Interviewer: The starting design is a 65-residue minibinder: MSSSSSSSDDEKRDIMIYLIEEAEETLKKIKELLKKNDDDEEVIEGIRRKIKSLHFLVDILMELS

Its target is a glycosyl transferase family 28 C-terminal domain-containing protein from Streptosporangiales: MGERVNTDARPLVLVTVGTDHHPFDRLTGWIERWLESRGGTVRCVVQNGTSRAVRGAECHTMLPHGELRTLMEQAAAIVCQGGPGGITESRSAGRLPIVVPRTARLGEHVDDHQIRFTQVMAASGRIALAGSEAELTAHLDAALAGPSRYRVTPDGGTSPVATTLLFGELVGDLVARPRGRARLRRD

Structure prediction before any mutation:
Amino acid sequence: MGERVNTDARPLVLVTVGTDHHPFDRLTGWIERWLESRGGTVRCVVQNGTSRAVRGAECHTMLPHGELRTLMEQAAAIVCQGGPGGITESRSAGRLPIVVPRTARLGEHVDDHQIRFTQVMAASGRIALAGSEAELTAHLDAALAGPSRYRVTPDGGTSPVATTLLFGELVGDLVARPRGRARLRRD
Amino acid sequence: MSSSSSSSDDEKRDIMIYLIEEAEETLKKIKELLKKNDDDEEVIEGIRRKIKSLHFLVDILMELS
């Protein structure tokens, strides 16, 4: 049962940093500075995990999934880290997420694959990529000014059974392919 | 086709490998959740969310392949 009356008229921004044990203090710091610039005109909820709390936001180490989903459905903007879980959840809630990828160089992840992955997702229109503080700020300001620009039709998706079977086939194909063409390696 | 076509194929393969690694981690987490009390609604919902992440990963793999 969600709250039937929301007395906070401020637009909602939801930020999730994922469940990684590496802190993402770069992102929470960027959000904190942005909130200061907004002068209390934005309600911000942050699931901060192992990261520092954000001044001016309602911070939770973790949120129950149902509560998180409700917030996603209410949010004018969703900011998440560069993993597929947050992206999937935001899009299923009808939102185009603003995504800040983690980097290994800053101790945020074990490698830099999120950077390349999010570039591909942005190129296909699946996310709004924020590769810098300025880009994050621009996306957040745009989302508040025109929320419809950050809405998507939730993907219809493939059935769970079909997806599982296709996944097994794709993995088999990758293992069987020779390097550089149809097969990645020979057994 | 341009000479960068080979480099583009290497980039696709790297991304596909990353997606496979993310799927393996997701399956590992599903297995860990399955070892817990399966009557717990939070555990059941956790598994469902991770299956949705697998759907997303497979959709991307299909587009890249």

How does the binder sit?

Designer: Its first helix lies against target H113, F117 and F167. The second sets F56 among target P84, I87, T88 and M121, while E63 pairs with target R126. Nothing here has been made or tested; all structures and binding effects are predictions.

Interviewer: Does K29→S/R49→N/L57→Y make the binder less effective?

Designer: No, it is predicted to be about equally effective. N49 still touches target H65 but loses the hydrogen bond, Y57 keeps target P84, and position 29 stays clear. The start remains the parent sequence, our best so far.

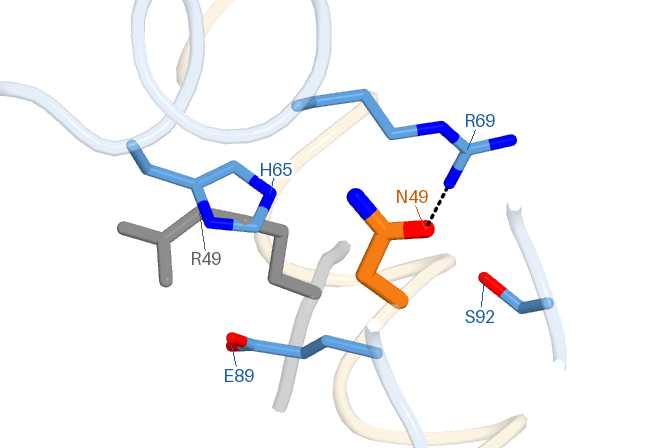
R49→N near target H65 and E89, with the old side chain gray, the new orange and target residues blue. These views use one predicted model apiece and draw its polar contacts as dashes; a bond that most other predictions lack is treated as absent in the text.

Interviewer: Is the R49→A candidate stronger or weaker?

Designer: Stronger, as modelled, and it becomes the parent sequence. Alanine also gives up that hydrogen bond, but the binder shifts: E42 bonds to target H65's backbone and E45 pairs with target R69. Removing the long arginine probably lets the helix settle differently.

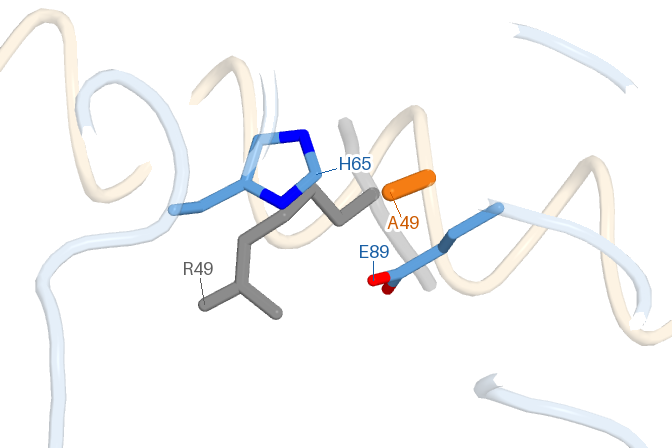
R49→A beside target H65 and E89.

Interviewer: With H55→A, would binding get stronger?

Designer: No, predicted binding stays about the same, so we keep histidine. Alanine hardly reaches target T163, but binder V58 picks up that contact, perhaps compensating.

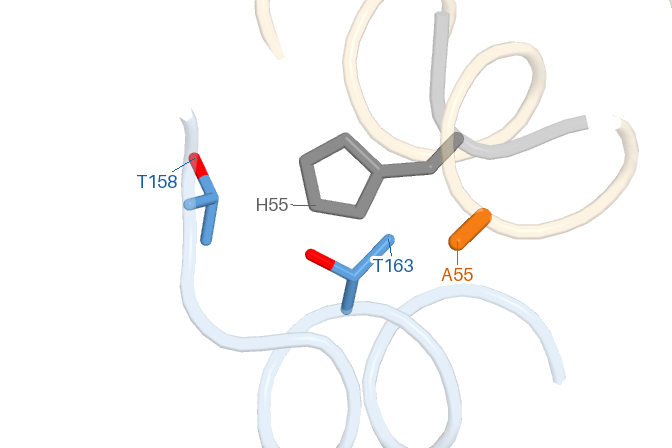
H55→A beside target T158 and T163.

Interviewer: Does Y18→W/E45→N strengthen the hold?

Designer: No, the computed hold is roughly unchanged, and neither is adopted. Tryptophan covers target H113 and F117 as tyrosine does, while N45 loses the salt bridge to target R69. A gain could be masking a loss.

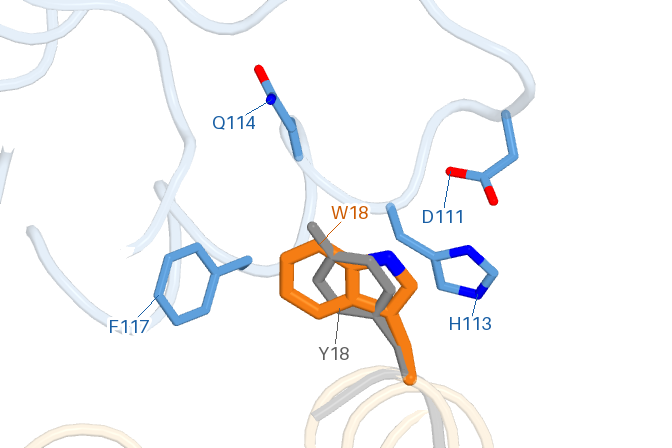
Y18→W near target H113 and F117, with the old binder laid onto the new pose.

Interviewer: Does E11→P/Y18→E make the binder less effective?

Designer: Yes, in the predictions, so both are dropped. The candidate cannot be placed reliably, leaving its contacts unknown. Proline cannot keep E11's salt bridge to target R116 and may disturb the helix, while glutamate removes the ring against target H113 and F117. Either could be responsible.

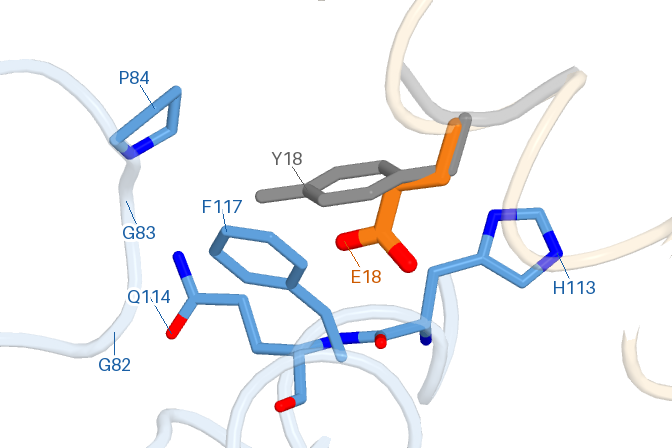
Y18→E near target H113 and F117, with the variant laid onto the earlier pose.

Interviewer: Is I51→S/L54→I stronger or weaker than the parent sequence?

Designer: Neither; it is predicted to be about on par and is set aside. Position 51 only grazes the target to begin with. Position 54 loses target F167, but new contacts from binder V58 and I60 may offset that.

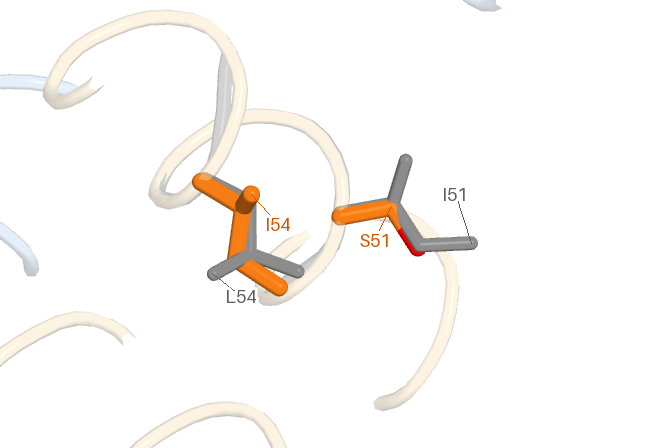
L54→I/I51→S, with the old binder laid onto the new pose and no target residue close enough to draw.

Interviewer: If the binder carried I17→G/G46→A/K52→R, would it bind more strongly?

Designer: Yes, it is expected to, and all three carry forward. Alanine adds a methyl against target H65, which glycine only brushes. R52 forms a salt bridge with target E89, where lysine merely skims target T88 and S92. Position 17 makes no lasting contact. Both new interactions plausibly help, but their shares are unknown.

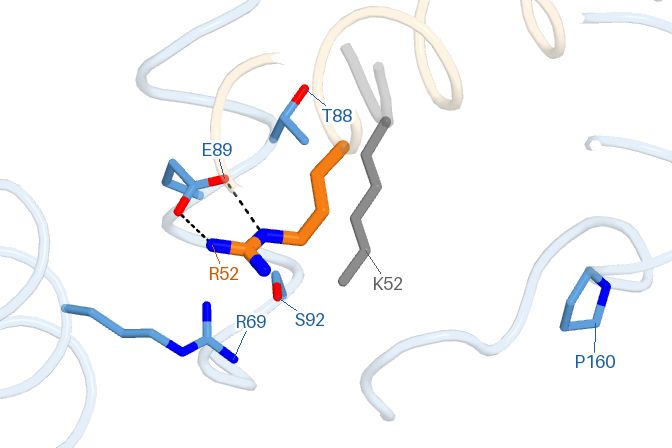
K52→R among target R69, T88, E89 and S92.

Interviewer: Does Y18→W/E21→R tighten the grip?

Designer: Yes, the modelled grip strengthens, giving a new parent sequence. W18 lays a broader ring on target H113 and F117, and R21 now just reaches H113. The binder shifts, bringing its I15 onto target F117 and its A23 onto target F167. Tryptophan's earlier appearance was a tie, also in company, so neither edit earns sole credit.

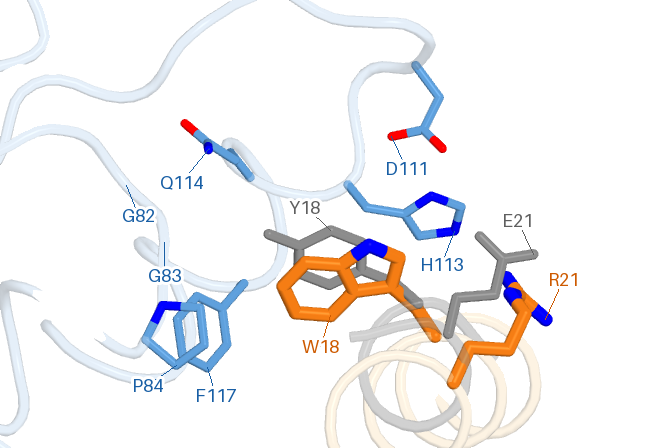
Y18→W/E21→R near target D111, H113 and F117.

Interviewer: Does K28→R make it a less effective binder?

Designer: No, it is computed to be about as effective, and lysine stays. The charge is conserved, and neither side chain holds a contact with the target.

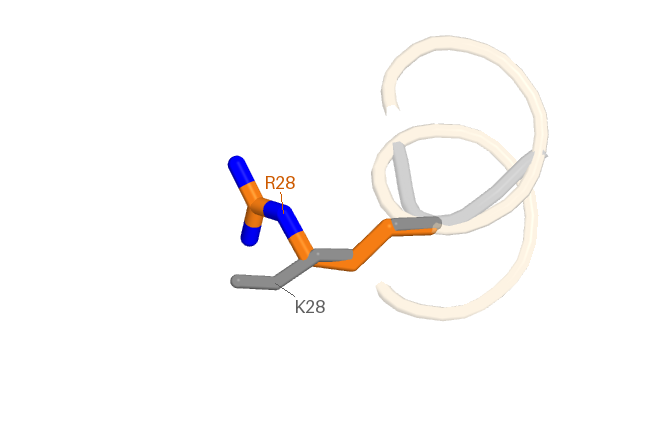
K28→R, with the old binder laid onto the new pose and no target residue near enough to show.

Interviewer: Is the V58→H candidate stronger or weaker?

Designer: About level in the predictions, so valine stays. Histidine trades target L166 and F167 for L170, apparently swapping one hydrophobic contact patch for another.

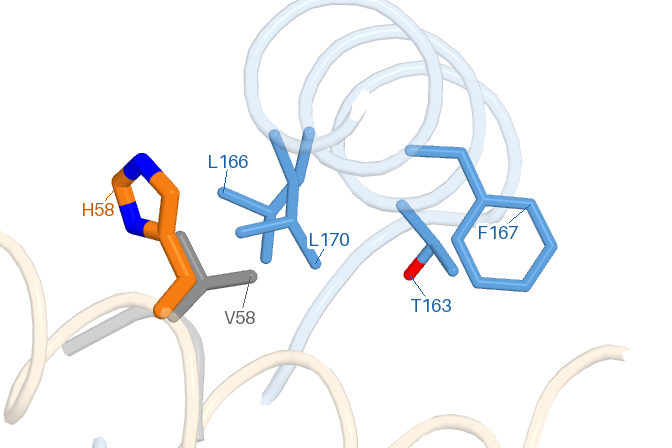
V58→H near target L166, F167 and L170.

Interviewer: Would binding get stronger with I60→F?

Designer: No, it is predicted to weaken instead, so we keep isoleucine. The ring extends from target M121 to F117 and V120, but binder I15 loses F117. The added bulk may crowd its neighbour; touching more residues need not mean fitting better.

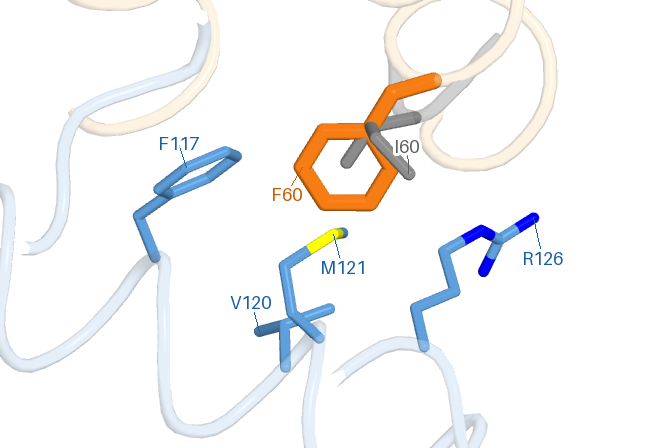
I60→F among target F117, V120 and M121.

Interviewer: Does S53→T strengthen the hold?

Designer: Yes, the computed hold strengthens, and threonine joins the parent sequence. Serine only skims target P84, G85 and T88, whereas threonine rests against P84. Its extra methyl probably fills a small gap beside the proline ring.

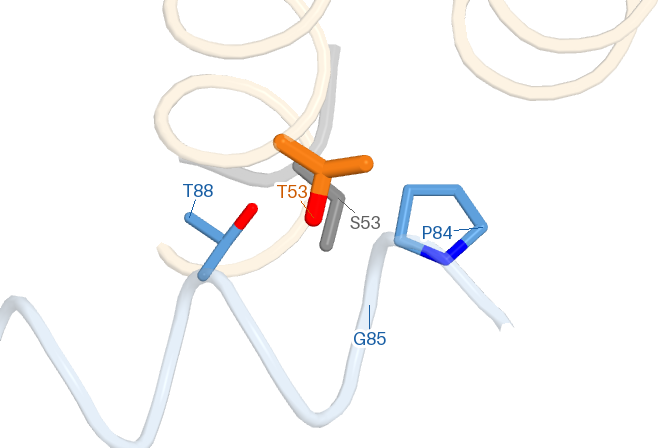
S53→T beside target P84, G85 and T88.

Interviewer: Does R48→A/L57→I make the binder less effective?

Designer: No, predicted binding is much the same, and neither is kept. Position 48 stays off the target, and isoleucine meets target P84 as leucine does, with similar size and hydrophobicity.

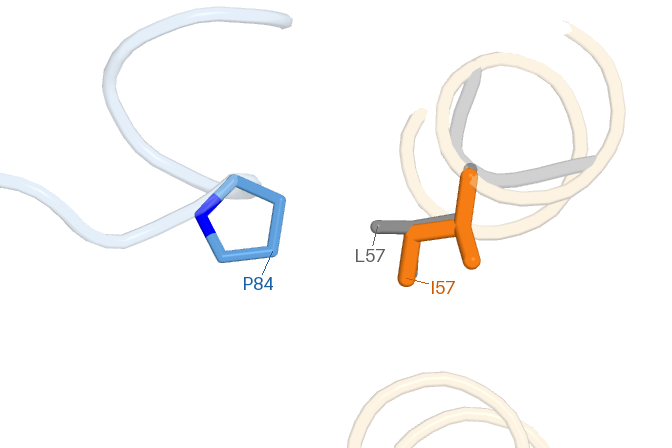
L57→I beside target P84, with the old binder laid onto the new pose.

Interviewer: Is A23→V/F56→H/L57→F stronger or weaker?

Designer: Far weaker, as modelled, and it is discarded. V23 keeps target F167 and F57 keeps target P84, though binder T53 loses P84. H56 hydrogen-bonds to target T88 but gives up I87, M121 and R126. A smaller, polar ring in that largely hydrophobic pocket is the likeliest cause, though the two bulkier replacements may contribute.

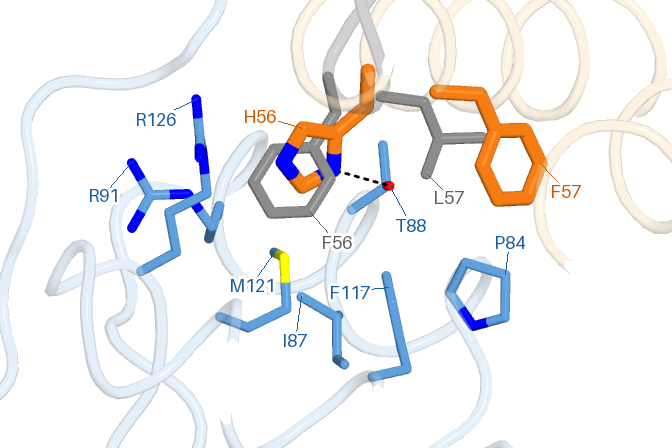
F56→H/L57→F among target P84, I87, T88, M121 and R126.

Interviewer: If the binder carried E42→K, would binding improve?

Designer: No, it is expected to weaken, so glutamate stays. E42 lies against target P64 and H65 and hydrogen-bonds to H65's backbone and side chain. Lysine keeps none of this, presumably because its charged amine cannot accept hydrogen bonds. Binder D14 also loses its salt bridge to target R116.

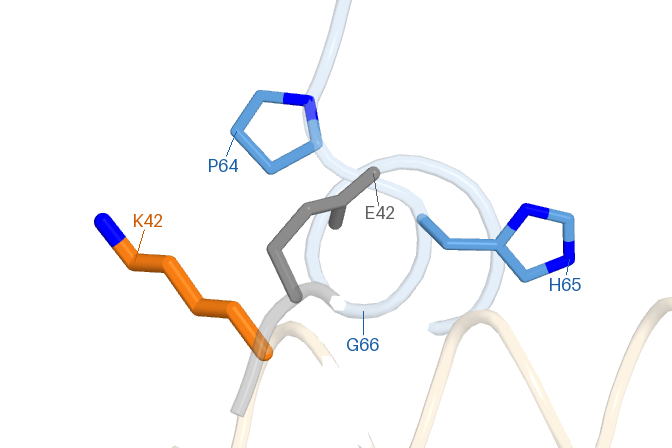
E42→K near target P64, H65 and G66.

Interviewer: Does E25→D strengthen binding?

Designer: No, predicted binding stays roughly where it is, and the edit is left out. Neither acid engages the target. Binder H55 loses a hydrogen bond to target T158's backbone, at no evident cost.

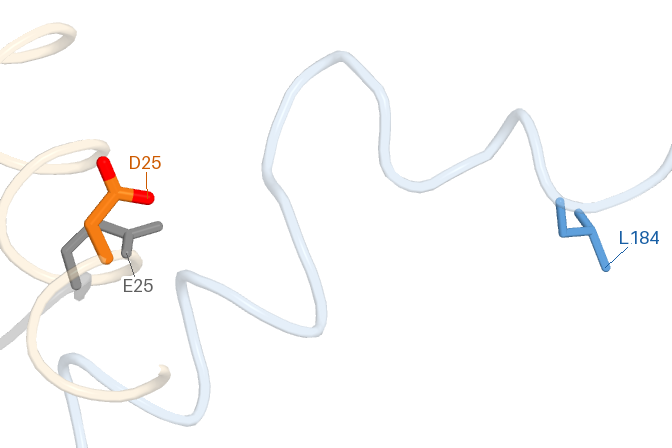
E25→D with target L184.

Interviewer: Which design comes out best?

Designer: The one carrying I17→G/Y18→W/E21→R/G46→A/R49→A/K52→R/S53→T, with a confidently modelled interface and far better predicted binding than the start: MSSSSSSSDDEKRDIMGWLIREAEETLKKIKELLKKNDDDEEVIEAIRAKIRTLHFLVDILMELS

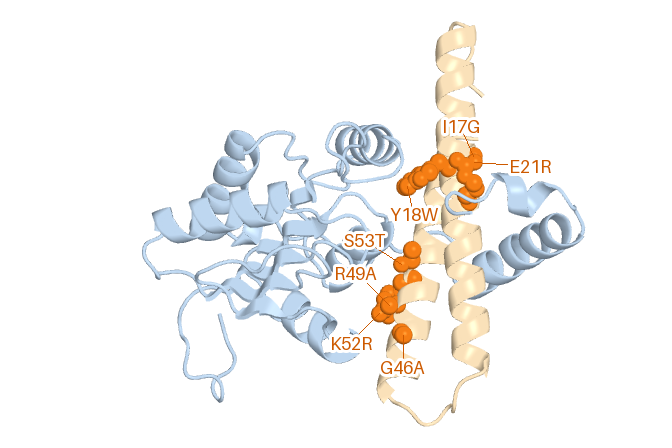
The final complex, with the target pale blue, the binder pale orange and side chains that differ from the start as orange spheres.

Interviewer: So what does this target want from a binder?

Designer: The predictions favor a hydrophobic centre: phenylalanine at binder position 56 in the pocket of target I87, T88 and M121, an aromatic at 18 against target H113 and F117, and isoleucine at 60. Small side chains fit elsewhere, with threonine at 53 against target P84 and alanines at 46 and 49 near target H65 and E89.

Around these, they favor matched polar partners: binder E42 with target H65, and binder D14, R52 and E63 with target R116, E89 and R126, respectively. Binder positions 25, 28, 55, 57 and 58 tolerate the replacements tried.

They disfavor arginine at 49, lysine at 42 and phenylalanine at 60. Histidine at 56, proline at 11 and glutamate at 18 are also suspect, although each appears only alongside other edits.